The starting design is an antibody Fv modelled against a DUF4178 domain-containing protein from Flavobacteriales, possibly a single domain of it. Its VH loops lie across the target's strands and an acidic loop, while VL meets the same loop and a nearby helix.

Target: MKIKDKVYCKDIGIYSGQLTKRKNYIVEEKNAENIRIWNDEGKLRWYSDFYFSLNNEPEITSIHIDDEIENIESDAIEVSIEFSDKTKYGMTFTTPQYLDKILDKESYFSSKHFMIIKYLTEESIKSTVLKLDEQNELIENCKKYE

Starting design: VH: DVQLQESGPSLVKPSQTLSLTCSVTGDSLNSGRWSWIRKFPGNRLEYMGYVSRLGDTSYNPSLKSRISITRDTSKNQYYLDLNSVTTEDTATYYCANRGVRYWGQGTLVTVSA VL: DIVLTQSPATLSVTPGNSVSLSCRASQSNNGPLHWYQQKSHESPRLLIKANSTLESGIPSRFSGSGSGTDFTLSINSVETEDFGMYFCQQRYLDLLTFGGGTKLEIK

The predicted pose of the binder on its target:
Amino acid sequence: MKIKDKVYCKDIGIYSGQLTKRKNYIVEEKNAENIRIWNDEGKLRWYSDFYFSLNNEPEITSIHIDDEIENIESDAIEVSIEFSDKTKYGMTFTTPQYLDKILDKESYFSSKHFMIIKYLTEESIKSTVLKLDEQNELIENCKKYE
Amino acid sequence: DVQLQESGPSLVKPSQTLSLTCSVTGDSLNSGRWSWIRKFPGNRLEYMGYVSRLGDTSYNPSLKSRISITRDTSKNQYYLDLNSVTTEDTATYYCANRGVRYWGQGTLVTVSA
Amino acid sequence: DIVLTQSPATLSVTPGNSVSLSCRASQSNNGPLHWYQQKSHESPRLLIKANSTLESGIPSRFSGSGSGTDFTLSINSVETEDFGMYFCQQRYLDLLTFGGGTKLEIK
Repeated sequence: MKIKDKVYCKDIGIYSGQLTKRKNYIVEEKNAENIRIWNDEGKLRWYSDFYFSLNNEPEITSIHIDDEIENIESDAIEVSIEFSDKTKYGMTFTTPQYLDKILDKESYFSSKHFMIIKYLTEESIKSTVLKLDEQNELIENCKKYE
Repeated sequence: DVQLQESGPSLVKPSQTLSLTCSVTGDSLNSGRWSWIRKFPGNRLEYMGYVSRLGDTSYNPSLKSRISITRDTSKNQYYLDLNSVTTEDTATYYCANRGVRYWGQGTLVTVSA
Repeated sequence: DIVLTQSPATLSVTPGNSVSLSCRASQSNNGPLHWYQQKSHESPRLLIKANSTLESGIPSRFSGSGSGTDFTLSINSVETEDFGMYFCQQRYLDLLTFGGGTKLEIK
């Protein structure tokens, strides 16, 4: 990254209210590991360059709940996520009560692409997907569709 | 609208593998899990298992050593293989979504010498 | 695992009369129970979802009730088109269990 480059926030980190994912910023100053930008509050501040990239990431265009939710406290629900570049990912949302029932029958549970939340509502699922995306954690918790 | 259609042979010999295809059409993303269900003579329904969009499977324990459900997402199809069939596997086979709201028309498979 | 026991196995009724079909679960799983109708040469059709919610397009003479382990499907003033098989269904984890069915037939 060079001074006056346009860079995009890829991860908001702890900076909710100061940085917005996918928003562009201009590098006003830099050192080896940091850049200084005008943030969303209109303040000139230093940030680790870790939170930025030269290329913008695709946006989420669809969050689809692929299963009918029969019990918001005890189920496993597959969710599909589509991005603006047409890539598609999936993950499973479940609850502690559902996992407890599995462990009544099995000595362990181990799986990838599972997200554990307290309640399986459409709102809680979608807000969790959006939060994971803001924190740059969404894709690592998903399986890419073939 | 989601539509499901079973295809495959109507007659299978004992000890062979029963193989069926379910073709899914429609633009619905409401089902992430693709199930097989069978109805025996005498009207008993048995859930056989599913394959998910993510490739996860779950099988009825009564069939676990004999059943395989697979998918081809590029064709929007999924498949049933039931190994080592006997005359007791004679049934009408249905594909359905996990919630069992959408059913195929069913295909009768007879296991007979 | 859950076993669903439907009773009676066969119910003979004169059209115009009302009937109740029973489904009993071997244990409560605190999950919803569903009811299906299957007429000859047709695929099963969902009638009642989540114990008591009538599916779109199903006549109001059908109703469902119950919770825990005891569930009932009621048909007020049975019509000739109602004859056929009725199944209850419940899911525990990812295993679906159907009841043995009740055959509704003309008396």

Numbering is sequential along each chain, and residues not marked VH or VL belong to the target. VH R33, VH R98 and VL R91 form salt bridges within the acidic patch of D67, E70, D75 and E78. VH L54 rests on G90, M91 and Y145, and VL L93 on the helix. All structures and effects described here are computed, and none has been confirmed by experiment. Each mutant is built on and compared with the working design, the best one up to that point.

The first mutant changes R to A at VL position 91 and D to G at VL position 94. The arginine pairs with E70 and D75, while the aspartate only grazes Y98. Predicted binding is greatly reduced, and the model finds no reliable pose. Losing two salt bridges is the likelier cause, though glycine may also loosen the loop.

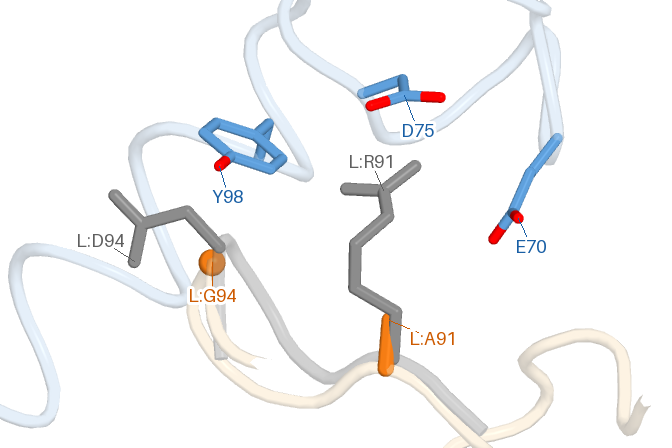
R to A at VL 91 and D to G at VL 94, overlaid on the earlier pose near E70, D75 and Y98, with old side chains gray, new ones orange and target residues blue. Dashes in these pictures mark polar contacts in a single prediction; a bond that most other predictions lack is treated as absent in the text.

S to R at VH position 31 comes with R to Y at VL position 91. The serine makes a backbone hydrogen bond with D66, and the arginine bridges E70 and D75. This mutant ranks far worse and cannot be placed with confidence. Tyrosine offers the carboxylates no counter-charge, but the bulkier VH residue could also contribute.

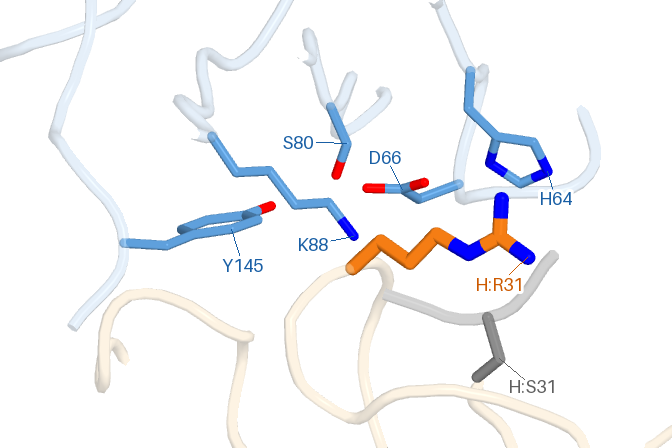
S to R at VH 31, overlaid on the earlier pose with H64, D66, S80, K88 and Y145.

N to D at VL position 30 alters a residue that just brushes N71. Computed binding goes up, and this becomes the working design. The aspartate touches N71 just as lightly, so the contacts do not explain the gain.

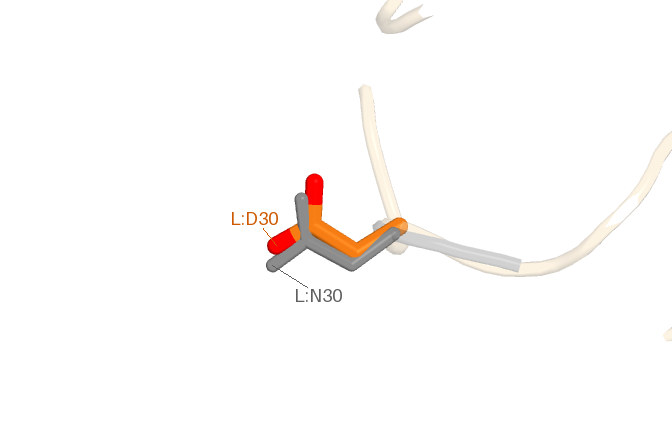
N to D at VL 30, with no target residue near enough to draw.

D to N at VH position 56 removes a negative charge that sits close to E78. Predicted binding is essentially unchanged, and the mutation is not kept. The asparagine hydrogen-bonds to E78, but VH R33 loses its salt bridge there while gaining packing on D67. These effects may cancel.

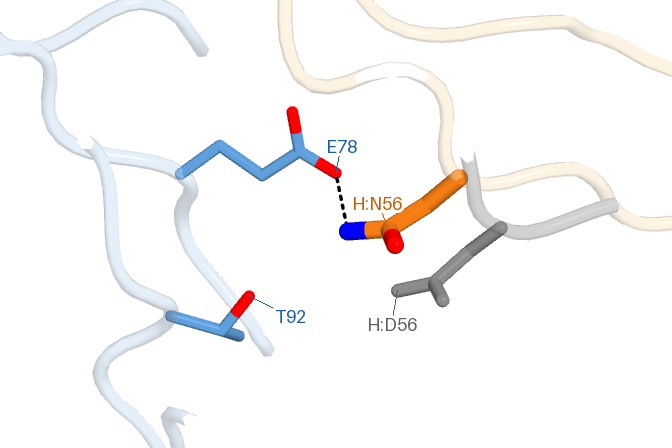
D to N at VH 56, beside E78 and T92.

The next mutant combines R to T at VH position 98 with R to K at VL position 91. VH R98 pairs with D67 and D75 and hydrogen-bonds to the A76 backbone, while VL R91 pairs with E70 and D75. Predicted affinity falls steeply, and no dependable pose emerges. Threonine lacks the charge, and lysine spans two carboxylates less readily than arginine, so either could be responsible.

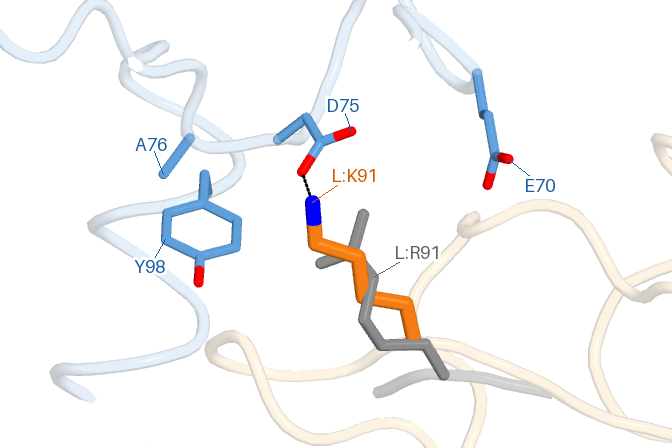
R to K at VL 91, with E70, D75, A76 and Y98.

R to Y at VH position 33 is paired with D to E at VL position 94. The arginine forms salt bridges with D67 and E78 and bonds to the A76 backbone; the aspartate has only marginal contact with Y98. The mutant is more likely to bind, by the model, and both mutations enter the working design. The tyrosine lies against D66, D67, I77 and E78 and hydrogen-bonds to the E78 backbone. VH L54 also gains a backbone bond to E78, while VH S31 loses its bond to D66. Since VL E94 still hardly reaches Y98, the ring's broad packing is the more plausible source of the gain, although it is not isolated here.

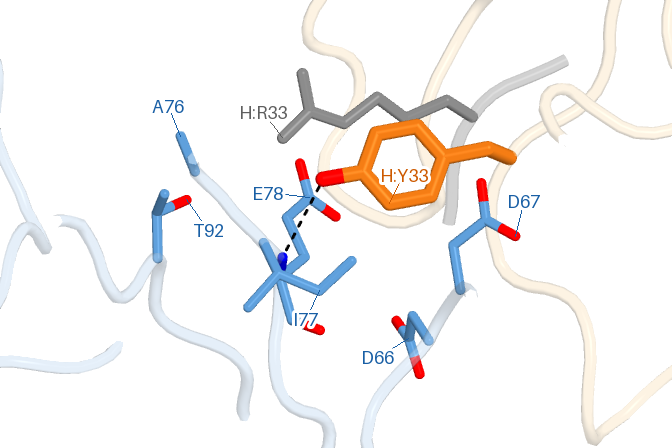
R to Y at VH 33, among D66, D67, A76, I77, E78 and T92.

Y to N at VH position 33 replaces that ring, which covers D66, D67, I77 and E78. Computed binding goes down sharply, leaving no trustworthy pose. Asparagine is probably too short to fill the space or reach the E78 backbone.

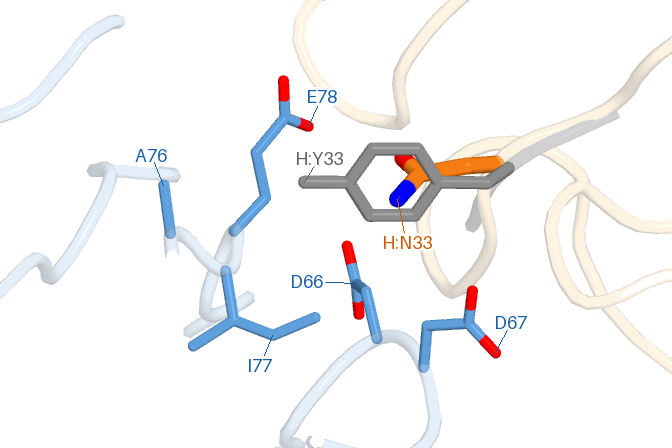
Y to N at VH 33, overlaid on the earlier pose with D66, D67, A76, I77 and E78.

Three mutations come together: Y to K at VH position 33, L to Q at VH position 54 and L to M at VL position 93. The tyrosine packs around D67 and E78. VH L54 contacts E78, G90, M91, K143 and Y145, and VL L93 contacts Y98, K101 and I102. The combination ranks far worse. The methionine keeps the helix contacts, but the lysine, despite pairing with D67, loses D66, I77 and the E78 backbone bond. The glutamine bonds to T92 and gives up the leucine's packing. New polar contacts apparently fail to repay the lost surface.

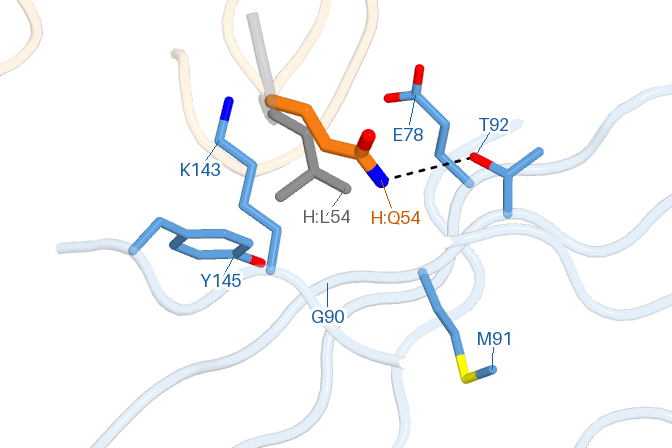
L to Q at VH 54, with E78, G90, M91, T92, K143 and Y145.

N to L at VH position 30 replaces a residue that leans on H64 and bonds to it through the backbone. Predicted affinity holds about level, so the asparagine stays. The leucine only skims H64 and D66, while VH R53 gains packing on S80, suggesting that this H64 contact is dispensable or easily offset.

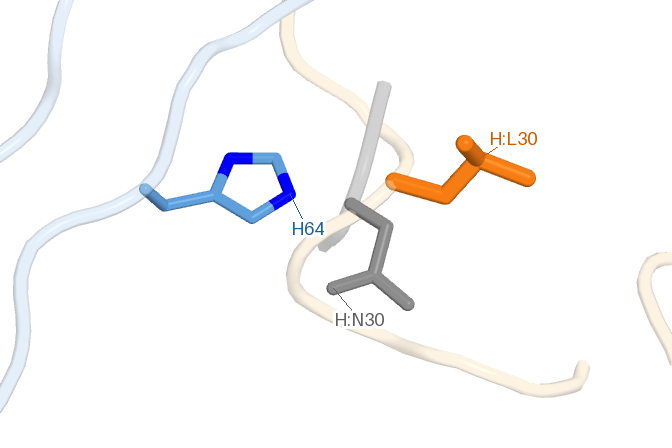
N to L at VH 30, next to H64.

L to K at VH position 29 accompanies Y to F at VH position 33. The leucine scarcely meets H64, whereas the tyrosine has its four packing partners and the E78 backbone bond. Predicted binding is reduced. The lysine gains a backbone bond to H64, but phenylalanine retains only packing on D67 and E78. The missing hydroxyl is the likely explanation, though a cost from the lysine cannot be excluded.

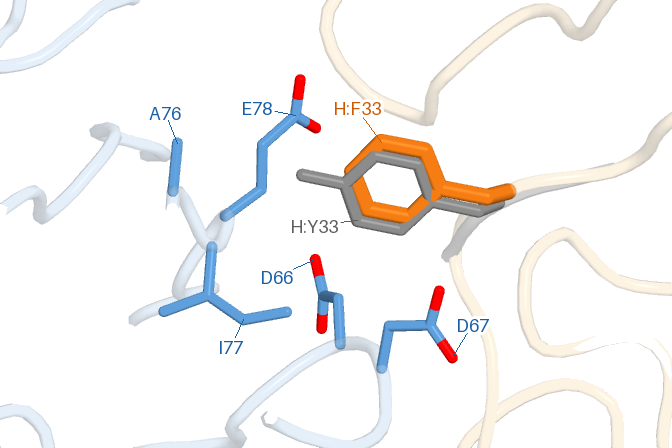
Y to F at VH 33, with D66, D67, A76, I77 and E78.

S to F at VH position 52 is tested with L to Q at VL position 93. The serine hydrogen-bonds to E78, and the leucine sits on Y98, K101 and I102. By the model, this mutant is much less likely to bind, and its placement is uncertain. Phenylalanine cannot donate that bond and may crowd the site, while glutamine may suit the helix's nonpolar surface poorly.

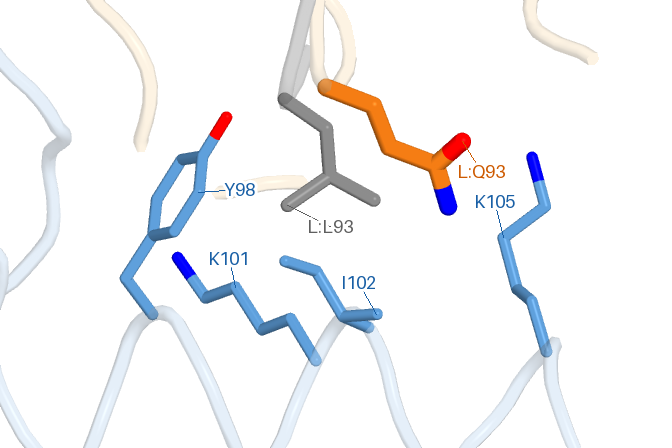
L to Q at VL 93, overlaid on the earlier pose with Y98, K101, I102 and K105.

Another mutant carries S to K at VH position 52, R to K at VH position 53 and D to E at VL position 30. The serine bonds to E78, and the aspartate grazes N71. In the working design, the arginine pairs with D66, bonds to S80 and packs on D66 and Y145. Predicted affinity falls a long way. VH K53 keeps the polar contacts but not the packing, VH K52 merely rests on E78, and VL E30 brushes N71 and Q97. VH Y33 and VH R98 gain hydrogen bonds, yet VH L54 loses its hold on E78 and G90. A long side chain at VH 52 may displace this loop.

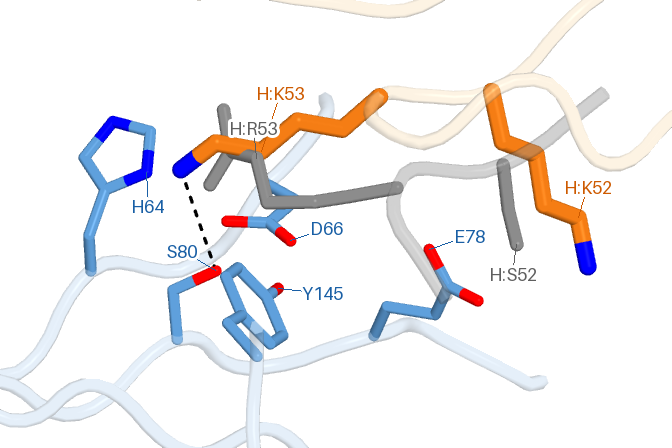
S to K at VH 52 and R to K at VH 53, with H64, D66, E78, S80 and Y145.

R to Y at VH position 53 alone replaces the arginine that engages D66, S80 and Y145. Computed binding goes down heavily, and the model settles on no convincing pose. A rigid, neutral ring presumably cannot supply the charge and reach this site needs.

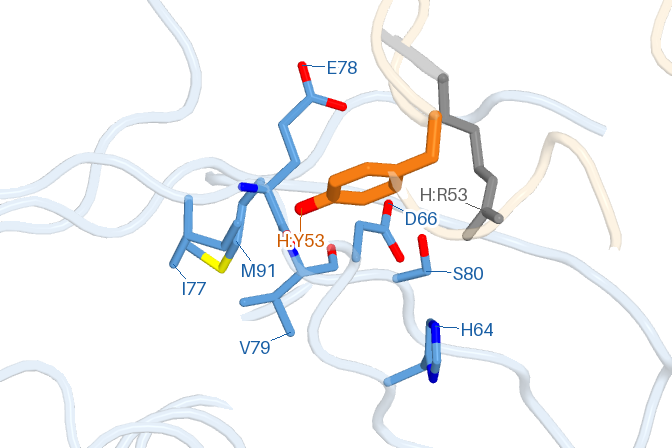
R to Y at VH 53, overlaid on the earlier pose near H64, D66, E78, S80 and M91.

R to Y at VL position 91 returns, now with L to G at VL position 93. These residues hold E70 and D75, and Y98, K101 and I102, respectively. The mutant ranks far worse and lacks a credible pose. It removes both a charge and a hydrophobic side chain, which probably leaves this VL loop little to grip with.

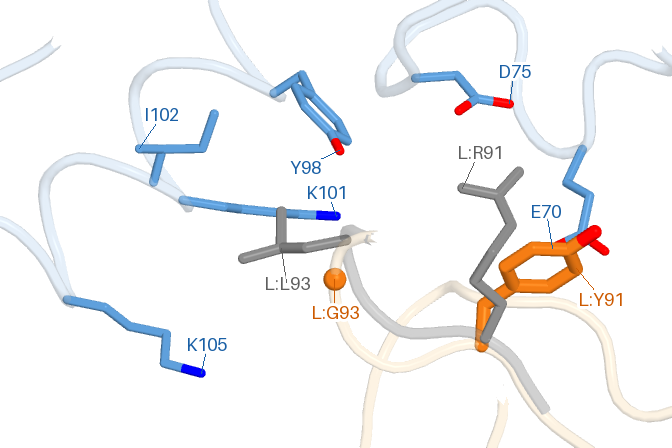
R to Y at VL 91 and L to G at VL 93, overlaid on the earlier pose with E70, D75, Y98, K101, I102 and K105.

L to K at VH position 29 is combined with G to R at VH position 99 and G to N at VL position 31. The leucine grazes H64, the VH glycine grazes D67, and the VL glycine has no consistent contact. Predicted binding is improved, and all three mutations are kept. VH R99 pairs with D67 and D75 and packs on E70, VL N31 hydrogen-bonds to N71, and VH K29 makes a backbone bond to H64. Elsewhere, VH R101 gains a salt bridge with E70, VL D30 engages N71 and K101, and VH Y33 loses I77. Added positive charge at the acidic loop plausibly helps, but no single mutation can be credited.

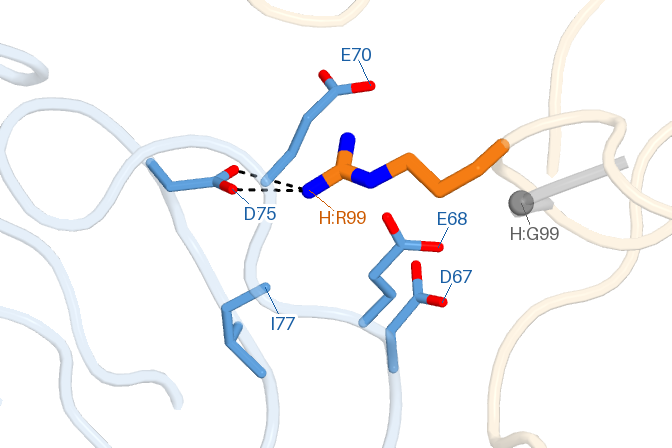
G to R at VH 99, with D67, E68, E70, D75 and I77.

This mutant is the best overall and ranks far better than the start, with a confidently predicted interface. It carries VH K29, Y33 and R99 and VL D30, N31 and E94.

Final design: VH: DVQLQESGPSLVKPSQTLSLTCSVTGDSKNSGYWSWIRKFPGNRLEYMGYVSRLGDTSYNPSLKSRISITRDTSKNQYYLDLNSVTTEDTATYYCANRRVRYWGQGTLVTVSA VL: DIVLTQSPATLSVTPGNSVSLSCRASQSNDNPLHWYQQKSHESPRLLIKANSTLESGIPSRFSGSGSGTDFTLSINSVETEDFGMYFCQQRYLELLTFGGGTKLEIK

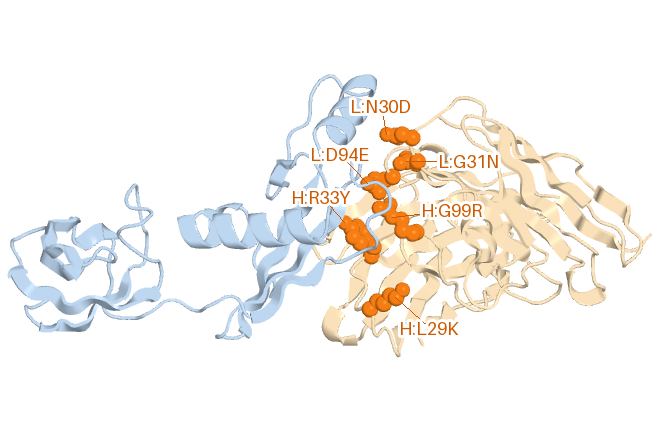
The final complex, with the target pale blue, the binder pale orange and side chains that differ from the start as orange spheres.

The predictions favor arginines facing the target's acidic loop: VH R53 at D66, VH R98 and R99 around D67 and D75, and VL R91 at E70 and D75. Every mutant lacking VL R91 ranks far worse, although each carries a second mutation. At VH 33 they favor tyrosine, which offers both a ring and a hydroxyl, over charge alone. They also support a small hydrogen-bond donor at VH 52, leucines at VH 54 and VL 93, and aspartate and asparagine at VL 30 and 31 near N71. VH 30 and 56 tolerate the substitutions tried. The changes to avoid, by the model, are removing the anchoring arginines, shrinking VH Y33, adding bulk at VH 52 and trading leucine packing for polar side chains, with the last two inferred only from combined mutations.